User: The target is the DUF2513 domain-containing protein from Parasutterella.

Target sequence: MKMDWKIIRGLLEKFEDESISDYLSTVGALPDSVQLENFDTRENLKSEAKAQEKLIFGHLLLCLDGEFVEGLQIKTGTNFDYSYGLCSPRLTLRGHELLEKLKNRTVWEKVKSGAASLGVPLTVETISAIATKVINDL

Starting minibinder: DKFIIESEYKGYKIIFDVEKIEEDHYRVKFEAYDPNKPYKFYMEISSLDDLLKKAEELFDEFKENQ

In silico complex, binder last:
């Protein structure tokens, strides 16, 4: 799965504004009206919903691995791809710091171009190092 | 086809919100109420016969990692 920093930012924002619990309850859900569609349309919509679920939960697992968020646990490897538990879901200090870098459009654009120029991947470590340099050069 | 089930586990009041998606597929949200703060869970199961067992496993694993 390819990391999408816009998805990461959106997830961190949902932890920050406390909407993550409501948001996750909608991921992979289909409206009741889907049952009125023909078989091929229903199967396409189910496939798209499953792909969204995999994309969102894949990025949530990255947020957990990076220690940007807490109060969430995801369980995988069941008959269905994802189960989860929530208790006071919130950003860590590390998550707040990353989100601030991602929200600053000028800093973020310079981080992306700096990483491309150096030929380095966008990781938590490279974003932090490049953003620090960008902020210091302002 | 949605319904509510109430139960209890380890002193927590548990409320299940169950939605049948199709045969052999249920979406389950449940909340475990503690005097201090609620816990919220989500899982998908193939049979309601497994509801309590799988919910208790998910709850216990979450609590163990707190």
């Amino acid at each position: 799965m390819k990391m999408d920093w816009k998805i990461i930012r959106g997830l961190l924002e949902k932890f920050e504004d406390e909407s993550i619990s409501d948001y996750l309850s909608t991921v992979g859900a289909l409206p009741d009206s889907v049952q009125l569609e023909n078989f091929d349309t229903r199967e396409n919509l189910k496939s798209e919903a499953k792909a969204q679920e995999k994309l969102i939960f894949g990025h949530l697992l990255l947020c957990l691995d990076g220690e940007f968020v807490e109060g969430l646990q995801i369980k995988t490897g069941t008959n269905f791809d994802y189960s989860y538990g929530l208790c006071s879901p919130r950003l860590t200090l590390r998550g707040h710091e990353l989100l601030e870098k991602l929200k600053n459009r000028t800093v973020w654009e310079k981080v992306k171009s700096g990483a491309a120029s150096l030929g380095v991947p966008l990781t938590v470590e490279t974003i932090s190092a490049i953003a620090t340099k960008v902020i210091n050069d302002l | 086809d949605k319904f509510i089930i109430e139960s209890e586990y380890k002193g927590y009041k548990i409320i299940f919100d169950v939605e049948k998606i199709e045969e052999d597929h249920y979406r389950v949200k449940f909340e475990a109420y503690d005097p201090n703060k609620p816990y919220k869970f989500y899982m998908e199961i193939s049979s309601l016969d497994d509801l309590l067992k799988k919910a208790e496993e998910l709850f216990d694993e979450f609590k163990e990692n707190q």

Model: Every structure and outcome here comes from computational prediction, not from an assay.

User: Assume the first round introduces Leu58Phe into the binder. Is binding predicted to drop?

Model: No, it's predicted to rise. On the binder's helix, Leu58 rests against target Lys75 and Ser83. Phenylalanine keeps both and reaches target Tyr84, so the larger ring probably fills this surface better. This design becomes the template for further changes.

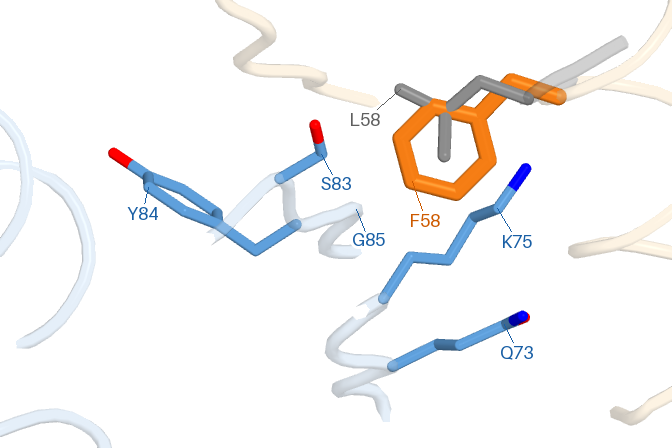
Leu58Phe, with the old side chain gray, the new one orange, and target residues including Lys75, Ser83 and Tyr84 blue. Each close-up shows one of several predicted models, with close polar atoms joined by dashes; the discussion ignores those that don't recur across predictions.

User: Should Phe41Ala + Met43Lys + Gln66His be avoided?

Model: Yes, predicted binding drops sharply, and no reliable complex emerges. In the template's fourth strand, Phe41 covers target Gly85 and Met43 grazes target Ser83. Removing a ring and adding a charge may spoil that packing, but the three changes can't be separated.

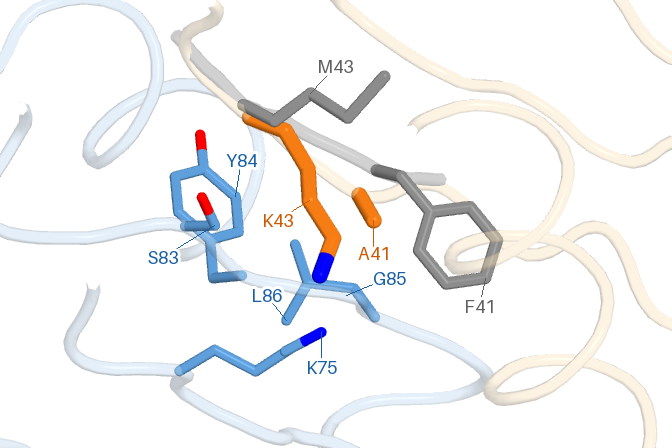
Phe41Ala + Met43Lys, laid onto the template's pose near target Ser83 and Gly85.

User: How would Lys40Ile + Tyr42Phe + Ser46Met change engagement with the target?

Model: It strengthens predicted engagement, giving a new template. Binder positions 40 and 42 keep their backbone hydrogen bonds to target Leu86 and Tyr84, and the ring at 42 still packs without its hydroxyl. In a binder loop, Met46 extends a contact with target Phe80 to Asn79. Any of the three could contribute.

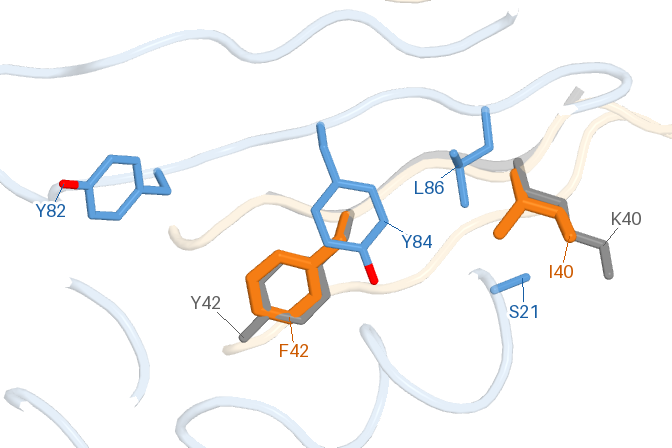
Lys40Ile + Tyr42Phe beside target Tyr84 and Leu86.

User: Suppose Lys2Arg + Glu19Gln + Ile40Leu comes in. Is binding expected to fall?

Model: No, it's expected to rise, and all three join the template. Binder Arg2 forms a salt bridge with target Asp32, which lysine only brushed, while Gln19 removes a negative charge near that same aspartate. Both plausibly suit this acidic spot. Binder Leu40 retains the backbone bond to target Leu86.

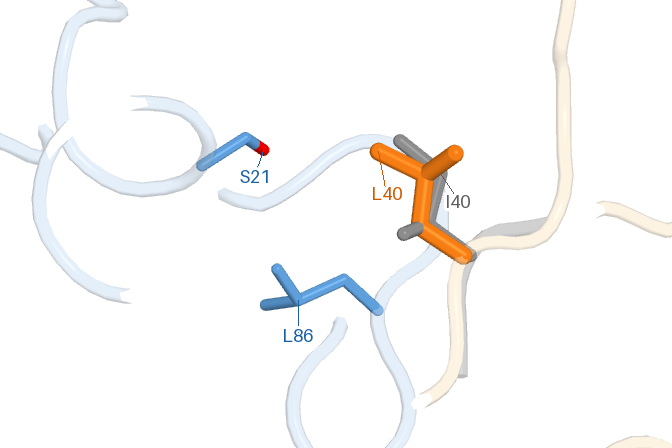
Ile40Leu near target Ser21 and Leu86.

User: Is Glu22Lys + Arg27Ser + Phe58Leu one to avoid?

Model: Yes, modelled binding falls steeply. Binder Glu22 loses its salt bridge to target Lys46. Serine at 27 gives up arginine's bridge to target Glu53 and its hydrogen bonds to the backbone of Val27 and Gly28. Binder Leu58 holds only target Ser83. The damage may come from several sites at once.

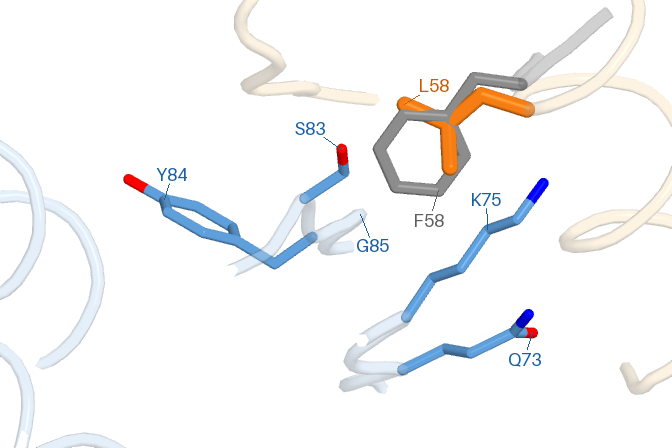
Phe58Leu facing target Lys75, Ser83 and Tyr84.

User: What would His25Tyr + Arg27Lys + Lys37Val do to engagement?

Model: Predicted engagement is about unchanged, so the template stays. Binder Lys27 keeps the bridge to target Glu53 and the bond to Gly28, suggesting another positive side chain can serve here. Binder Tyr25 loses histidine's contact with target Phe80, while Val37 still meets target Cys87. A new bridge from binder Glu44 to target Lys50 may offset losses.

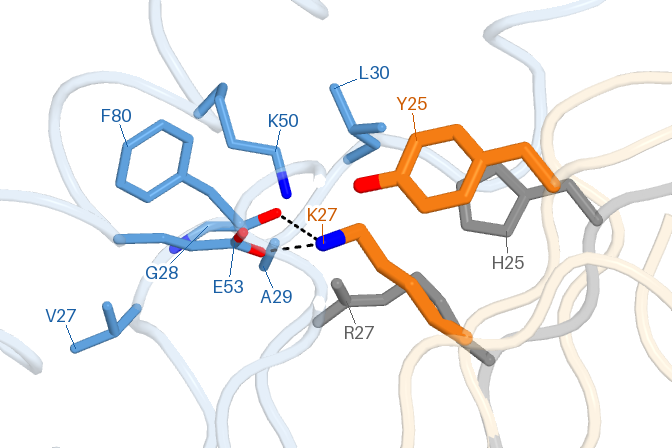
Arg27Lys + His25Tyr among target Gly28, Glu53 and Phe80.

User: Assume Arg2Gly is introduced alone. Is binding predicted to drop?

Model: Yes, it's predicted to drop. Glycine in the binder's first strand has no side chain to pair with target Asp32. Binder Ile21 also leaves target Leu30, and Arg27 loses its bridge to target Glu53, so Arg2 may help steady this side of the interface.

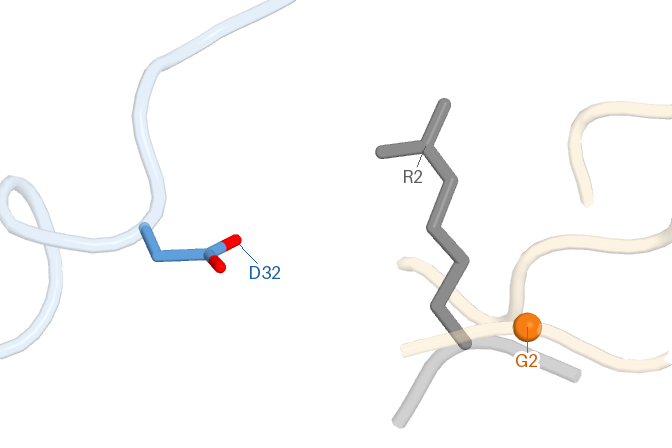
Arg2Gly next to target Asp32.

User: Should Lys29Arg be avoided?

Model: Not necessarily; it's predicted to be neutral. Either side chain, on the binder's third strand, lies against target Ser25 and bonds to its backbone. Arginine adds a hydrogen bond to target Tyr84 without evident benefit, so the template keeps lysine.

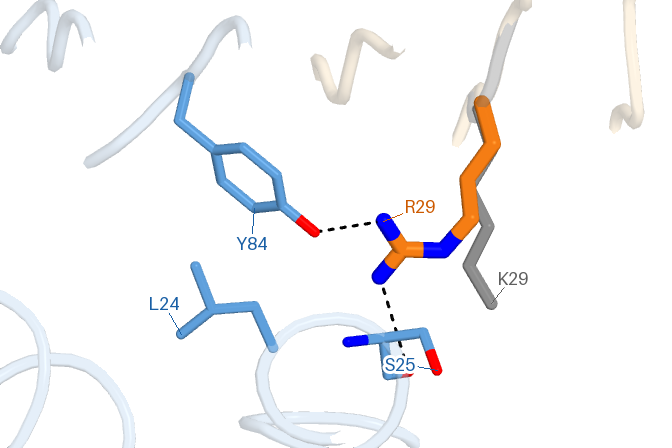
Lys29Arg beside target Ser25 and Tyr84.

User: How would Arg27Ala affect engagement?

Model: It greatly weakens predicted engagement, leaving the binder without a dependable placement. Alanine can neither pair with target Glu53 nor reach the backbone of target Val27 and Gly28 as arginine does. This round isolates binder position 27 and suggests that it needs length and positive charge.

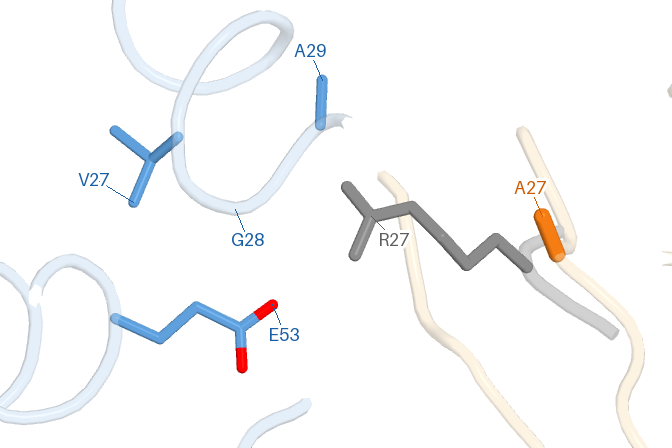
Arg27Ala, laid onto the template's pose near target Val27, Gly28 and Glu53.

User: With Glu22Arg + Tyr39Ile + Gln66His, is binding expected to drop?

Model: Yes, a large drop is expected. Arginine reverses the charge at binder position 22, removing the bridge to target Lys46. Binder Ile39 still touches target Cys87, and His66 picks up target Gln73. The reversal is a plausible cause, though it isn't tested alone.

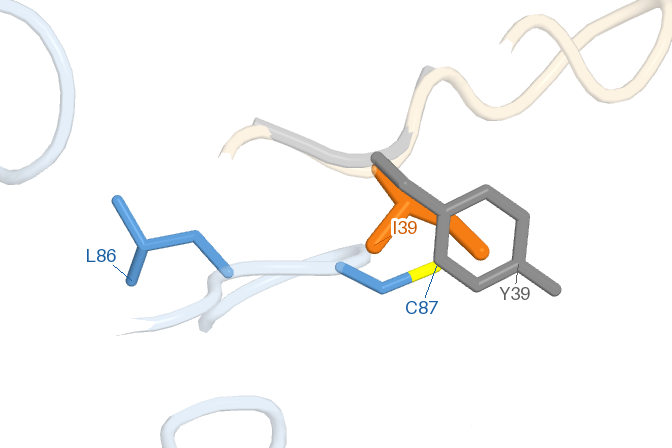
Tyr39Ile beside target Leu86 and Cys87.

User: Should a designer avoid Ile21Phe + Glu22Ala + Phe58Leu?

Model: Yes, predicted binding drops. On the binder's second strand, Phe21 preserves isoleucine's contacts with target Leu30 and Gln35, but Ala22 cannot bridge to target Lys46. Binder Leu58 only skims target Lys75, Ser83 and Tyr84, consistent with the first round's preference for phenylalanine.

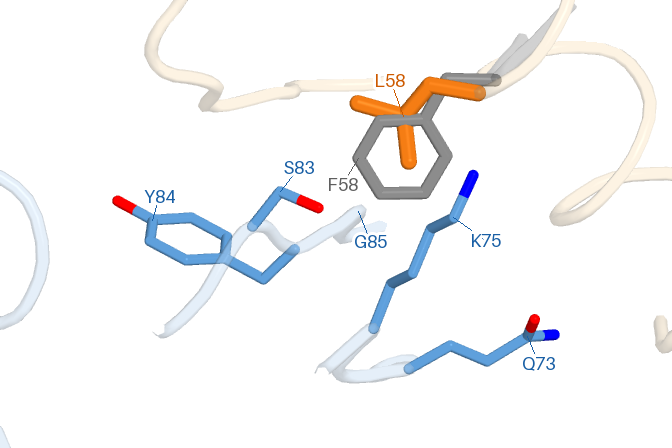
Phe58Leu near target Lys75, Ser83 and Tyr84.

User: How would His25Tyr + Tyr33Phe + Pro38Leu alter engagement?

Model: It strengthens modelled engagement and becomes the template. The changed residues' contacts don't explain why: Tyr25 loses target Phe80, position 33 has no lasting contact either way, and position 38 still just grazes target Leu86 and Cys87. The effect may be indirect, since binder Met43 now settles against target Ser83 and binder Glu44 bridges to target Lys50.

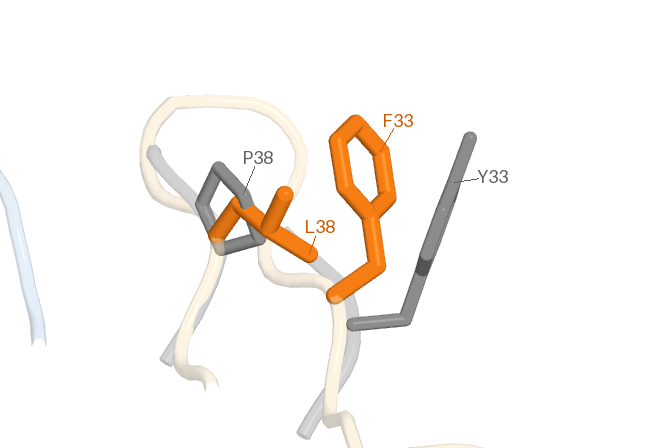
Pro38Leu + Tyr33Phe, with no target residue close enough to draw.

User: Assume Asp1Ser + Asp24Gly + Phe42Gly is introduced. Is binding predicted to fall?

Model: Yes, it's predicted to fall sharply, with no trustworthy bound arrangement. Binder Asp1 and Asp24 make little contact in the template, whereas Phe42 both packs against target Tyr84 and pairs with its backbone. Glycine removes the ring and may loosen the strand, making it the likeliest cause among the three.

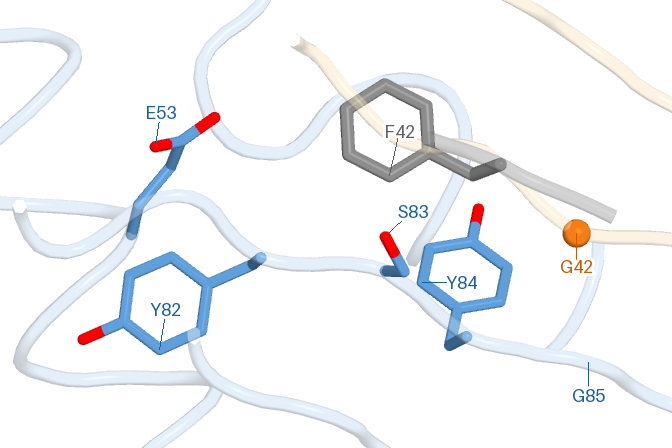
Phe42Gly, laid onto the template's pose near target Tyr82 and Tyr84.

User: Should Leu40Glu + Phe42Lys + Glu44Arg be avoided?

Model: Yes, computed binding drops despite new polar contacts. Binder Glu40 bonds to target Ser21, and Lys42 to the backbone of target Val27. Binder Arg44 bridges to target Glu53 and Asp81, but faces the like charge of Lys50 and loses the bonds to Tyr82. Those costs, plus binder Arg2 losing target Asp32, may outweigh the gains.

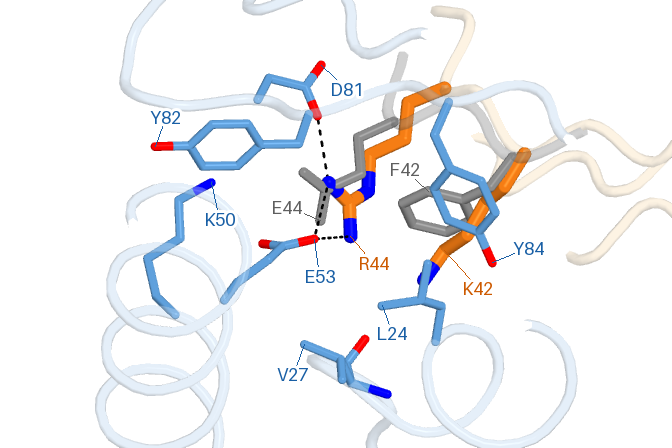
Glu44Arg + Phe42Lys among target Lys50, Glu53, Asp81 and Tyr84.

User: What does Leu40Phe do to engagement?

Model: It weakens predicted engagement. The backbone bond from binder position 40 to target Leu86 survives, and the contacts offer no clear reason for the decline. The template keeps leucine.

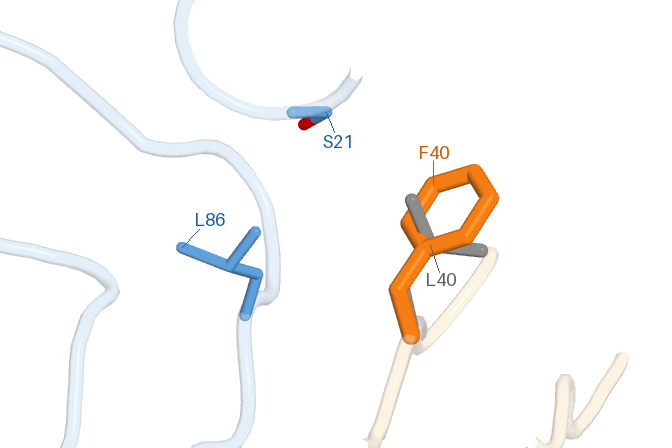
Leu40Phe near target Ser21 and Leu86.

User: Suppose the change is Phe62Leu. Is binding predicted to drop?

Model: Yes, it's predicted to drop steeply, and the binder's position becomes uncertain. From the binder's helix, Phe62 spans target Leu72, Gln73, Gly85, Leu86 and Cys87. Leucine is also hydrophobic, so this patch probably needs the ring's breadth and flat shape.

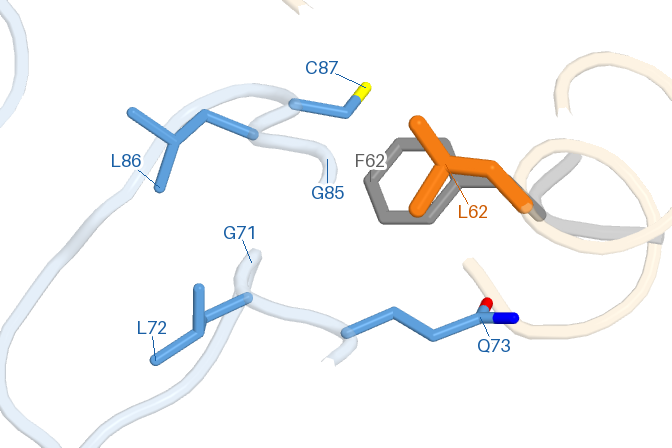
Phe62Leu facing target Leu72, Gln73, Gly85 and Cys87.

User: Is Leu40Thr + Glu44Arg + Phe58Gln one to avoid?

Model: Yes, predicted binding declines. Binder Thr40 keeps its backbone bond to target Leu86, while Arg44 trades a bridge with target Lys50 for one with Glu53. Binder Gln58 replaces the ring's packing with a hydrogen bond to the backbone of target Tyr84, possibly a poor exchange, though its share is unknown.

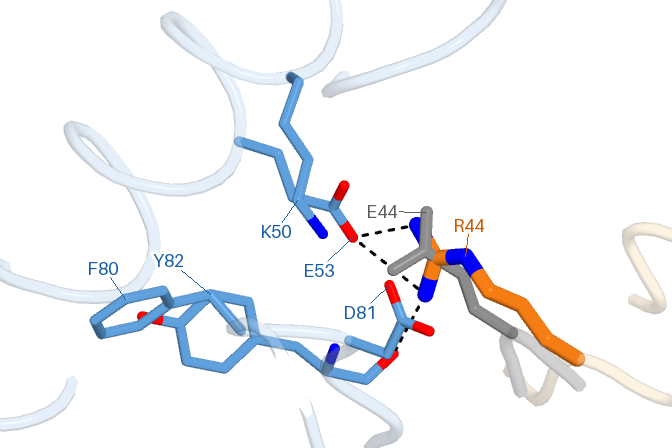
Glu44Arg among target Lys50, Glu53, Asp81 and Tyr82.

User: How would Lys37Asn + Phe42Ala + Phe58Tyr change engagement?

Model: It greatly weakens modelled engagement. Binder Asn37 nearly loses target Cys87, and Ala42 still meets target Tyr84, but with a much smaller side chain. Binder Tyr58 keeps its packing and adds bonds to the backbone of target Ser83 and Tyr84. Losing the ring at 42 would fit the glycine and lysine rounds, but none isolates it.

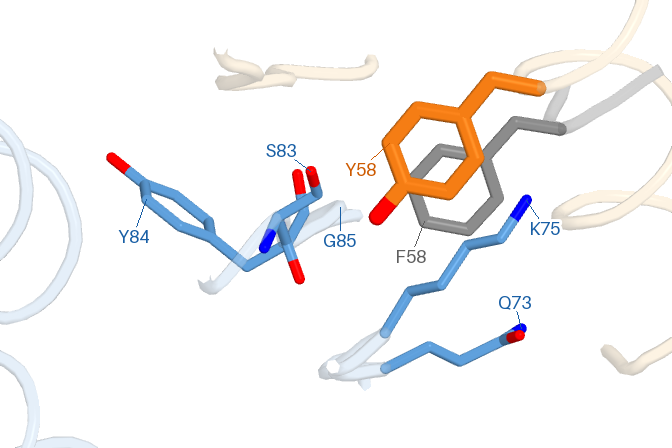
Phe58Tyr beside target Lys75, Ser83 and Tyr84.

User: Which design comes out best, and what does this target want from a binder?

Model: The template from round twelve is best, with predicted binding far better than the start. It carries Lys2Arg + Glu19Gln + His25Tyr + Tyr33Phe + Pro38Leu + Lys40Leu + Tyr42Phe + Ser46Met + Leu58Phe.

Final sequence: DRFIIESEYKGYKIIFDVQKIEEDYYRVKFEAFDPNKLYLFFMEIMSLDDLLKKAEEFFDEFKENQ

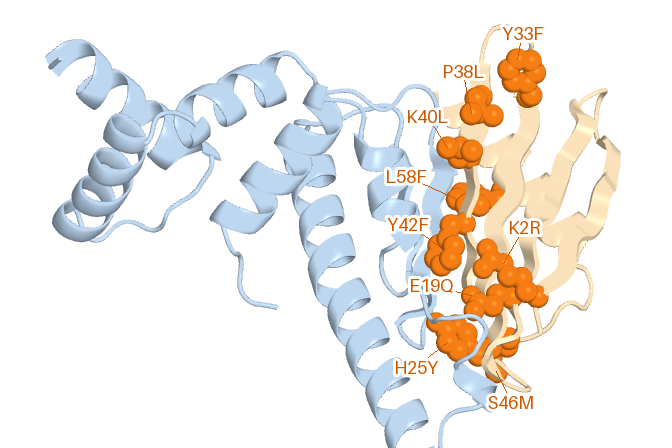
The final complex, with the target pale blue, the binder pale orange, and side chains that differ from the start as orange spheres.

The predictions favor a binder strand whose positions 40, 42 and 44 pair with the backbone of target Leu86, Tyr84 and Tyr82, surrounded by aromatic packing. Single changes support phenylalanine over leucine at binder positions 58 and 62, and leucine over phenylalanine at 40. The case for rings at 41 and 42 rests on combined changes.

Around that core, they favor matched charges: binder Arg2 with target Asp32, binder Arg27, or perhaps lysine, with target Glu53, and, less certainly, binder Glu22 and Glu44 with target Lys46 and Lys50. They disfavor shrinking the core rings, stripping or reversing those charges, and giving up packing for extra hydrogen bonds.